A tryptophan in a short helix is the landmark of this site on the target, a YCII-related domain-containing protein from an unclassified Cellulomonas. Small alanines and acidic side chains surround it, and a loop leads on into another helix. The structures and outcomes described here were all computed, and none was measured at the bench.

The target's sequence was: MTTATYVVLLHGDESEWAARDETSMAALDESHRTFAARCRDRGHEIVAGEELAIASTARIVRRGVGRPAEITDGPFTEAVEQLGGFYVVRTADLDGLVALVAETLTETAEIRPTIDHSGD

The starting binder, an 80-residue miniprotein, was: GNVYIYFLRLYLPKSGKEFLLTFVIDEDTGEAFTIRYNVTTGEETFTEYKDVESAYKSLERIIERALKVGFEVSLKEEKR

Predicted structure:
Amino acid sequence: MTTATYVVLLHGDESEWAARDETSMAALDESHRTFAARCRDRGHEIVAGEELAIASTARIVRRGVGRPAEITDGPFTEAVEQLGGFYVVRTADLDGLVALVAETLTETAEIRPTIDHSGD
Amino acid sequence: GNVYIYFLRLYLPKSGKEFLLTFVIDEDTGEAFTIRYNVTTGEETFTEYKDVESAYKSLERIIERALKVGFEVSLKEEKR
């Protein structure tokens, strides 16, 4: 089994998030603490993670080849779910990480391997 | 008495999403709860707070988050 690095991208509906009471918000926070604790127990190393501000605070920079950049405010897409946070996780057991995300986190998660450029 | 009822309406013009929240806070007994109604889905949830302070904190933070997301917010208070 080979250790690899994955990004766990967490998406959610900001309008639903805004309307949560503090009990529901605390439960969400606890689910993330549970995720982190079980990662440690099961050999998934969380090497980075951040919660992001609301999508409207983003700056969107678009540049075509040979053209000046265009800068606009977020959100990046008109999708209902917006990127709200991420983890960077090293593990030799992707299926185990996927199962752990499914059992602990309620956000929609996109789990993608990174491309290793260290040998380039 | 010292029972306060807060009627909070959150309306998001961009999507038409709407939430109606009713906070009932009894400052004499320390009992507090909210009923949240999602007008868009019909979902209704009930939350009890451990104390009055937690209920007011929740009310304040919901308003803060809603304004940041772009909701129009209205709040009415009744005392009973």
């Amino acid at each position: 089994m080979t250790t690899a690095t994955y990004v766990v991208l967490l998406h959610g509906d900001e309008s639903e998030w805004a309307a949560r009471d503090e009990t529901s918000m605390a439960a969400l926070d606890e689910s993330h603490r549970t995720f982190a604790a079980r990662c440690r127990d099961r050999g998934h190393e969380i090497v980075a993670g951040e919660e992001l501000a609301i999508a409207s605070t983003a700056r969107i920079v678009r540049r075509g080849v040979g053209r000046p950049a265009e800068i606009t405010d977020g959100p990046f897409t008109e999708a209902v779910e917006q990127l709200g946070g991420f983890y960077v996780v090293r593990t030799a057991d992707l299926d185990g990480l996927v199962a752990l995300v499914a059992e602990t986190l309620t956000e929609t998660a996109e789990i993608r391997p990174t491309i290793d450029h260290s040998g380039d | 008495g010292n029972v306060y009822i807060y009627f909070l309406r959150l309306y998001l013009p961009k999507s038409g999403k709407e939430f109606l929240l009713t906070f009932v806070i009894d400052e004499d007994t320390g009992e507090a709860f909210t009923i949240r109604y999602n007008v868009t889905t019909g979902e209704e949830t009930f939350t009890e707070y451990k104390d009055v302070e937690s209920a007011y904190k929740s009310l304040e933070r919901i308003i803060e988050r809603a304004l940041k997301v772009g909701f129009e917010v209205s709040l009415k208070e009744e005392k009973r």

The binder's strands faced target Ser15, Glu16 and Ala19 and reached toward Asp21 and Thr23, while its helix lay along target Glu14, Trp17, Ala18 and Glu22. Each round mutated the best design so far, the reference, and was judged against it.

The first round put phenylalanine in place of both Tyr49, in a binder loop, and Arg65, in the helix. This variant was predicted to bind far less avidly than the reference, and no reliable complex emerged. Tyr49 had only grazed target Asp21. Arg65 had lain against target Trp17, Ala18 and Met25, hydrogen-bonded to the backbone of Ala18 and Arg20, and formed a salt bridge with Glu22. Phenylalanine can make none of those polar bonds, so I suspected the loss of the arginine.

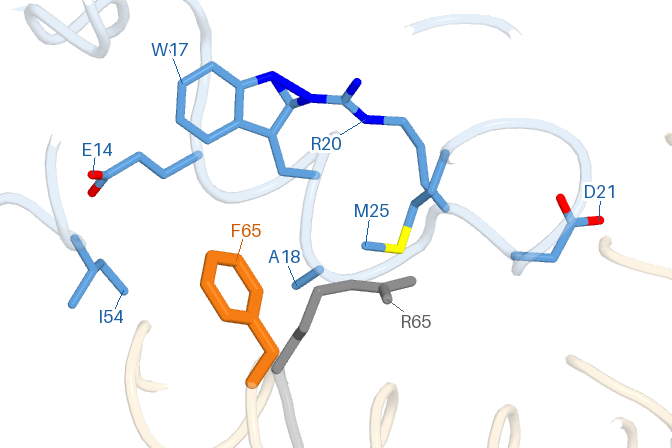
Phenylalanine in place of Arg65 near target Trp17, Ala18, Arg20 and Met25, with the old side chain gray, the new one orange and the target's residues blue. In every panel, a dashed line is a polar contact in that particular model; only those that persist from model to model count as bonds in the text.

Tyrosine in place of Phe19, on the second strand, with aspartate in place of Thr47, on the fourth, seemed highly unfavorable to binding. Phe19 had rested on target Glu16 and Ala19, and Thr47 had hydrogen-bonded to target Asp21 and touched Thr23. The variant could not be placed with confidence. An aspartate facing Asp21 would plausibly be repelled.

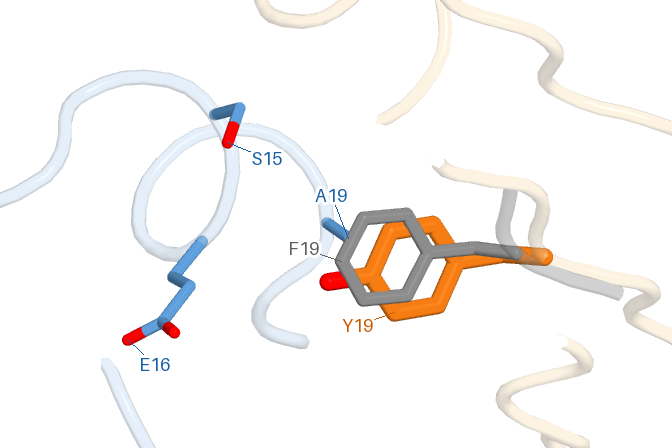
Tyrosine in place of Phe19, near target Ser15, Glu16 and Ala19.

The next mutation was alanine in place of Leu10, on the first strand, and the computed outcome was a steep decline. The leucine had covered target Ala19, and without it the docking became uncertain. A target side chain that small probably needs the binder to supply the nonpolar bulk.

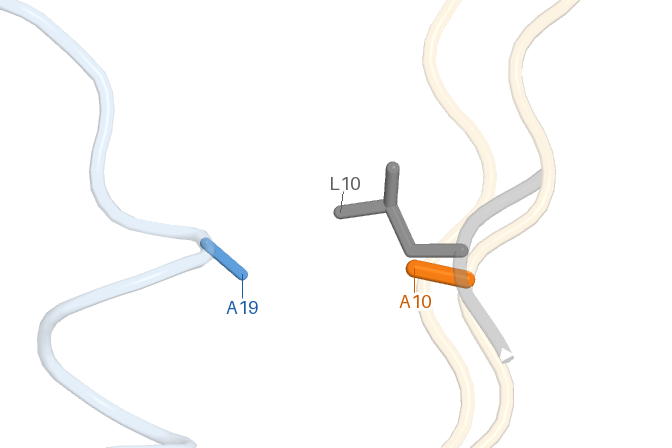
Alanine in place of Leu10, near target Ala19.

With serine in place of Ala66, in the helix, the binder was expected to bind less avidly than the reference. Ala66 had just brushed target Ala18, yet the mutant found no dependable position. A hydroxyl may be awkward beside that methyl group, and serine also favors helices less than alanine does.

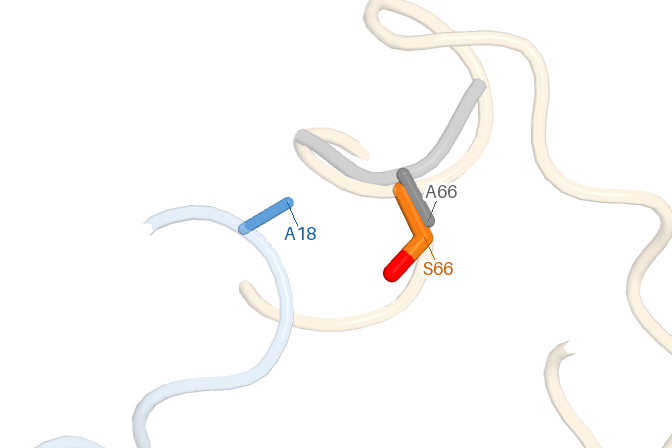
Serine in place of Ala66, near target Ala18.

Glutamate in place of Ile62, also in the helix, appeared very damaging to predicted binding. The isoleucine had sat against target Arg20 and Asp21, and the variant gave no trustworthy complex. Replacing a nonpolar contact with a negative charge near Asp21 was probably costly, even with Arg20 nearby.

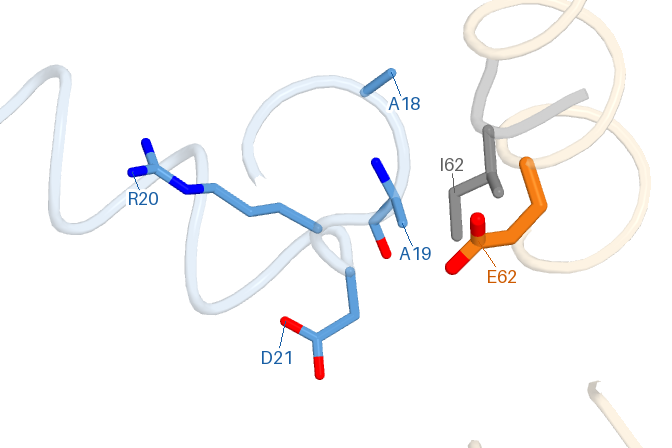
Glutamate in place of Ile62, near target Ala19, Arg20 and Asp21.

Then came glycine in place of Leu12, on the first strand, with methionine in place of Ile62. Modelled binding dropped sharply, leaving no clear arrangement of the chains. Leu12 had hardly reached target Ser15, but glycine can destabilize a strand, and flexible methionine may fit against target Arg20 and Asp21 less well than isoleucine. Either could have been responsible.

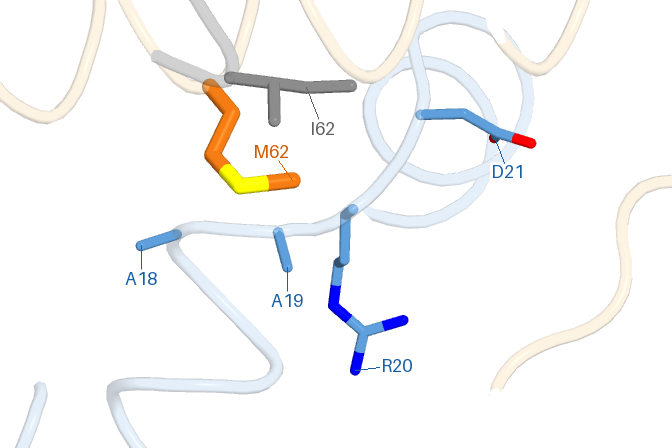
Methionine in place of Ile62, near target Ala19, Arg20 and Asp21.

A variant with aspartate in place of Glu48, on the fourth strand, and alanine in place of Phe71, in the loop after the helix, was predicted to bind much more weakly. Its position on the target was unresolved. Glu48 had only skimmed target Thr23, whereas Phe71 had leaned on target Ser15, so removing the ring looked the likelier cause.

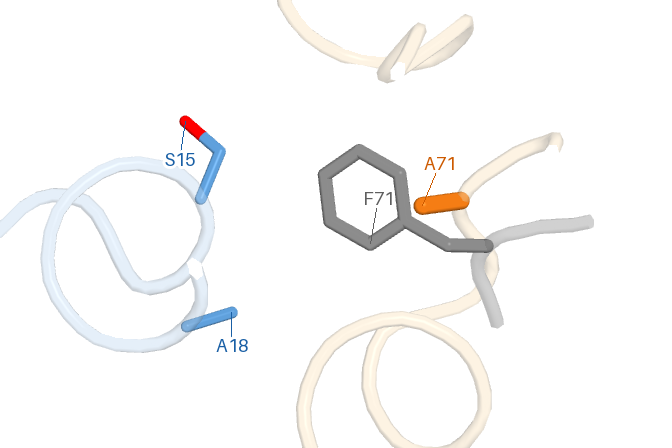
Alanine in place of Phe71, near target Ser15 and Ala18.

Proline in place of Arg61 together with threonine in place of Arg65 seemed strongly unfavorable in the prediction, which offered no convincing complex. Both helix arginines had paired with target Glu22, and threonine is too short to reproduce the reach of Arg65 to target Trp17 and the nearby backbone. Proline may also have distorted the helix.

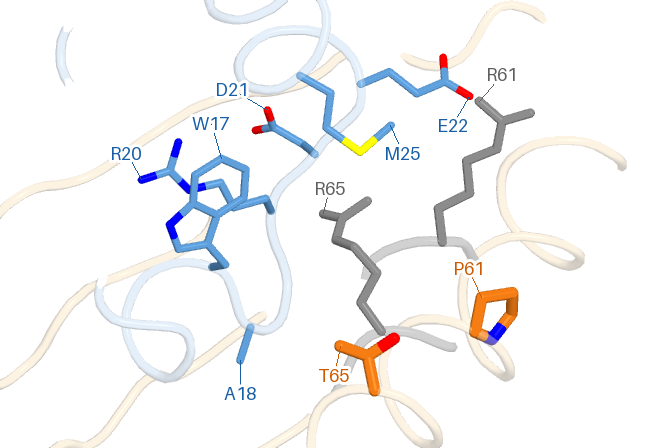
Threonine in place of Arg65 and proline in place of Arg61, near target Trp17, Ala18, Arg20 and Glu22.

The ninth round introduced isoleucine in place of Leu21, on the second strand, and alanine in place of Lys68, in the helix. Predicted binding improved, and this became the reference. Before and after, position 21 lay at the fringe of target Ala19, and position 68 at the fringe of target Ile54 and Ser56, so the contacts did not explain the gain. Isoleucine suits strands and alanine suits helices, which may have steadied the binder.

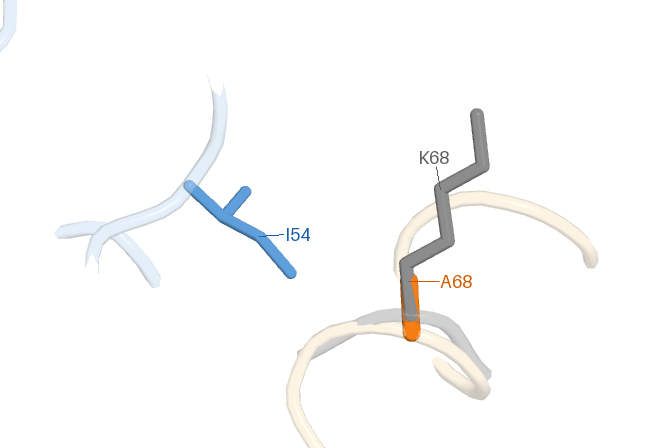
Alanine in place of Lys68, near target Ile54.

With aspartate in place of Glu48 alone, the binder was expected to bind about as well as the new reference, and the mutation was not kept. The shorter side chain gave up a faint touch on target Thr23. That pointed further toward the alanine at position 71 as the earlier problem, although the background had since changed.

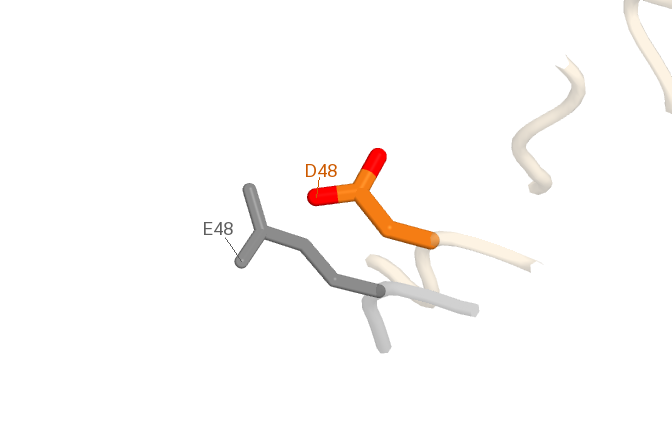
Aspartate in place of Glu48, with no target residue close enough to be drawn.

Proline in place of Arg61, now by itself, appeared unfavorable to binding. The arginine's packing and salt bridge with target Glu22 vanished, and proline made no lasting contact. Lost charge pairing and a strained helix were both plausible causes. The decline was milder than when Arg65 had also been replaced.

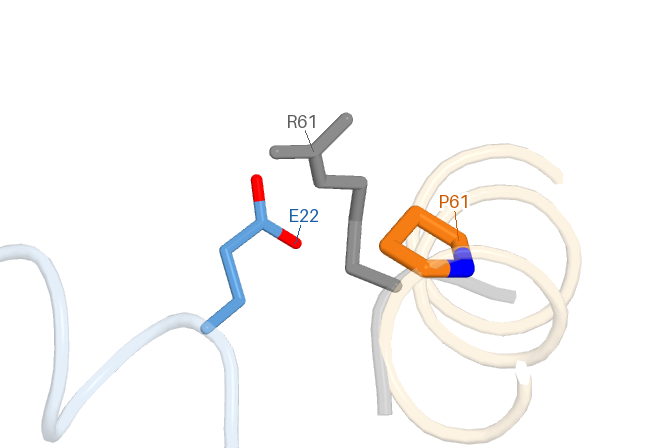
Proline in place of Arg61, near target Glu22.

Methionine in place of Phe71 followed, and the computed outcome was an improvement that made it the reference. Methionine rested on target Ser15 just as the ring had. Binder Val69 gained contact with target Ile54 and lost it with Ala18, while binder Lys17 lost its hydrogen bond to Ser15. Perhaps a flexible chain, still much longer than alanine, let this end of the helix settle better.

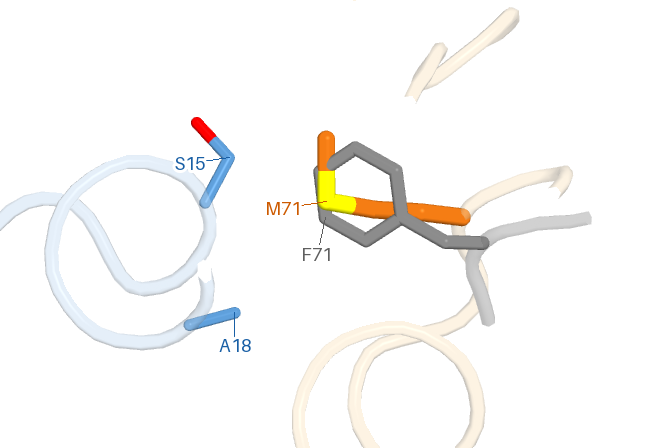
Methionine in place of Phe71, near target Ser15 and Ala18.

The variant with tyrosine in place of Phe19 and isoleucine in place of Val69, in the helix, was predicted to bind about as avidly as the reference, which stayed. Tyrosine kept the ring's packing and added hydrogen bonds to target Ser15 and the Glu16 backbone. Isoleucine kept target Glu14 and Ile54 but exchanged Trp17 for Ser15 and Ala18. The new bonds brought no net gain, though this tolerance of tyrosine cast more suspicion on the aspartate tried at position 47.

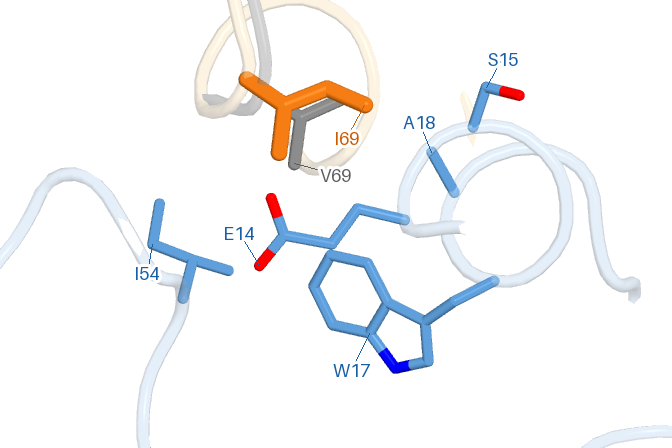
Isoleucine in place of Val69, near target Glu14, Ser15, Trp17, Ala18 and Ile54.

Isoleucine in place of Leu12, combined with methionine in place of Ala66, seemed severely detrimental to binding, and the modelled docking became unreliable. The original residues had only light contact with target Ser15 and Ala18, respectively. Given the serine result, I suspected that position 66 had little room for anything beyond alanine, but the change at position 12 could have contributed.

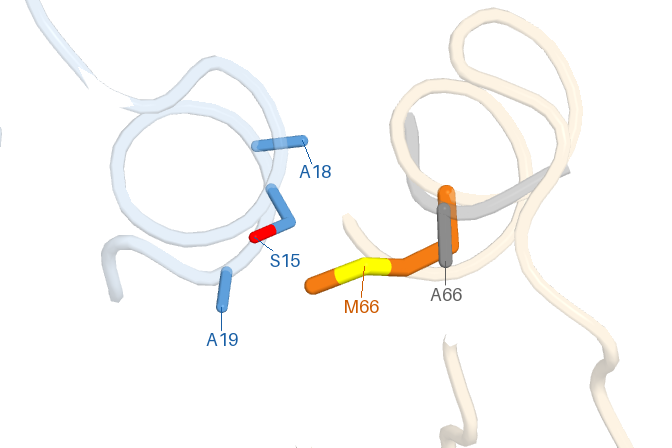
Methionine in place of Ala66, near target Ser15, Ala18 and Ala19.

Next were lysine in place of Thr47 and valine in place of Arg65. Computed binding fell a long way, with no credible complex. Lysine might have complemented target Asp21, but it displaced a threonine already packed and hydrogen-bonded there. Valine could neither reach across target Trp17 and Ala18 as arginine had nor replace its bonds to the target backbone.

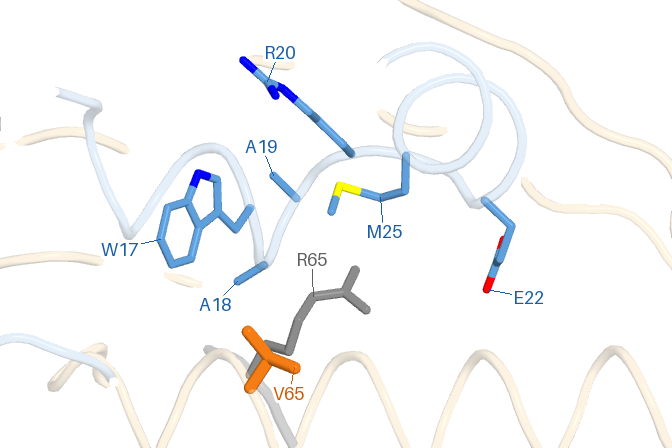
Valine in place of Arg65, near target Trp17, Ala18, Arg20 and Met25.

With lysine in place of Arg36, on the third strand, and leucine in place of Tyr49, the binder was predicted to bind more avidly, and it became the reference. Arg36 had by then only grazed target Glu16, Ala19 and Arg20, and lysine stayed similarly peripheral. Leucine packed against target Asp21, which tyrosine had scarcely reached. Binder Ile21, Thr47 and Lys57 gained packing on target Ala19, Thr23 and Glu22, respectively, although Thr47 lost its hydrogen bond to Asp21. A snugger fit may explain the gain, but neither mutation was tested alone.

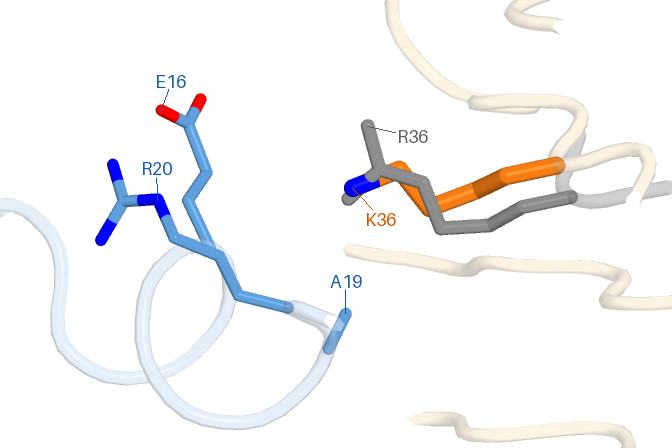
Lysine in place of Arg36, near target Glu16, Ala19 and Arg20.

Asparagine in place of Lys50, in a loop, with histidine in place of Ser58, in the helix, appeared highly unfavorable to predicted binding. Position 50 lost its slight contact with target Thr23. Histidine still touched target Asp21 but lacked the serine's hydrogen bond to the Glu22 backbone. Binder Lys36, Thr47 and Arg61 gained polar bonds, while Ile21, Thr47 and Leu49 lost packing on target Ala19, Thr23 and Asp21. The bulkier histidine may have wedged the surfaces apart.

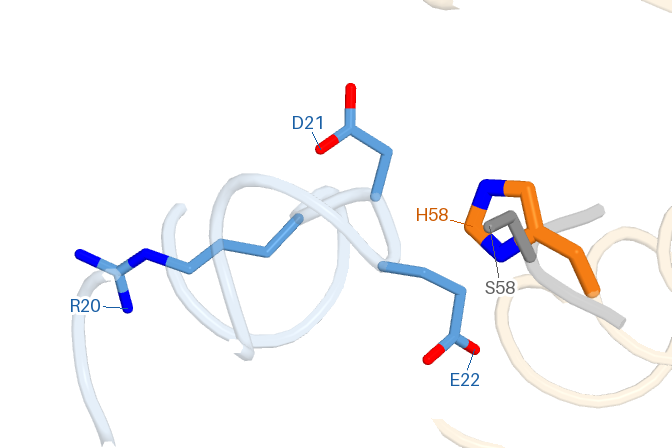
Histidine in place of Ser58, near target Arg20, Asp21 and Glu22.

The best design was therefore the one from the sixteenth round, carrying Ile21, Lys36, Leu49, Ala68 and Met71. It had a confidently modelled interface and was predicted to bind far better than the starting binder.

Its sequence was: GNVYIYFLRLYLPKSGKEFLITFVIDEDTGEAFTIKYNVTTGEETFTELKDVESAYKSLERIIERALAVGMEVSLKEEKR

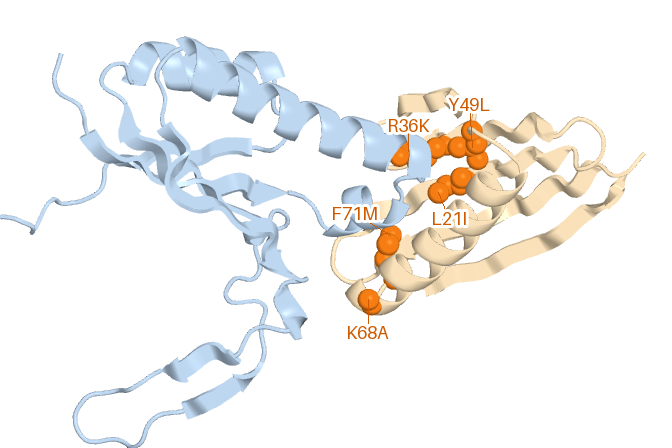
The final complex, with the target pale blue, the binder pale orange and the side chains that differ from the start as orange spheres.

For this target, the predictions favored nonpolar cover over Ala19, supplied by binder Leu10, Ile21, Ile62 and an aromatic ring at position 19. They favored arginine at position 65, lying on target Trp17 and bonding to the neighboring backbone; every variant without it fared far worse, though it was never replaced alone. Around target Asp21 and Glu22 they favored compact, uncharged side chains, namely Thr47, Leu49 and Ser58, with Lys57 alongside. Near the end of the binder's helix they favored alanine at position 66, a branched nonpolar residue at 69 against target Glu14 and Ile54, and methionine at 71 on target Ser15.

The things to avoid were acidic residues facing target Asp21, proline in the helix, trimming Leu10 or position 71 to alanine, and probably extra bulk at positions 58 and 66. On this surface, predicted gains came with close packing more than with added hydrogen bonds.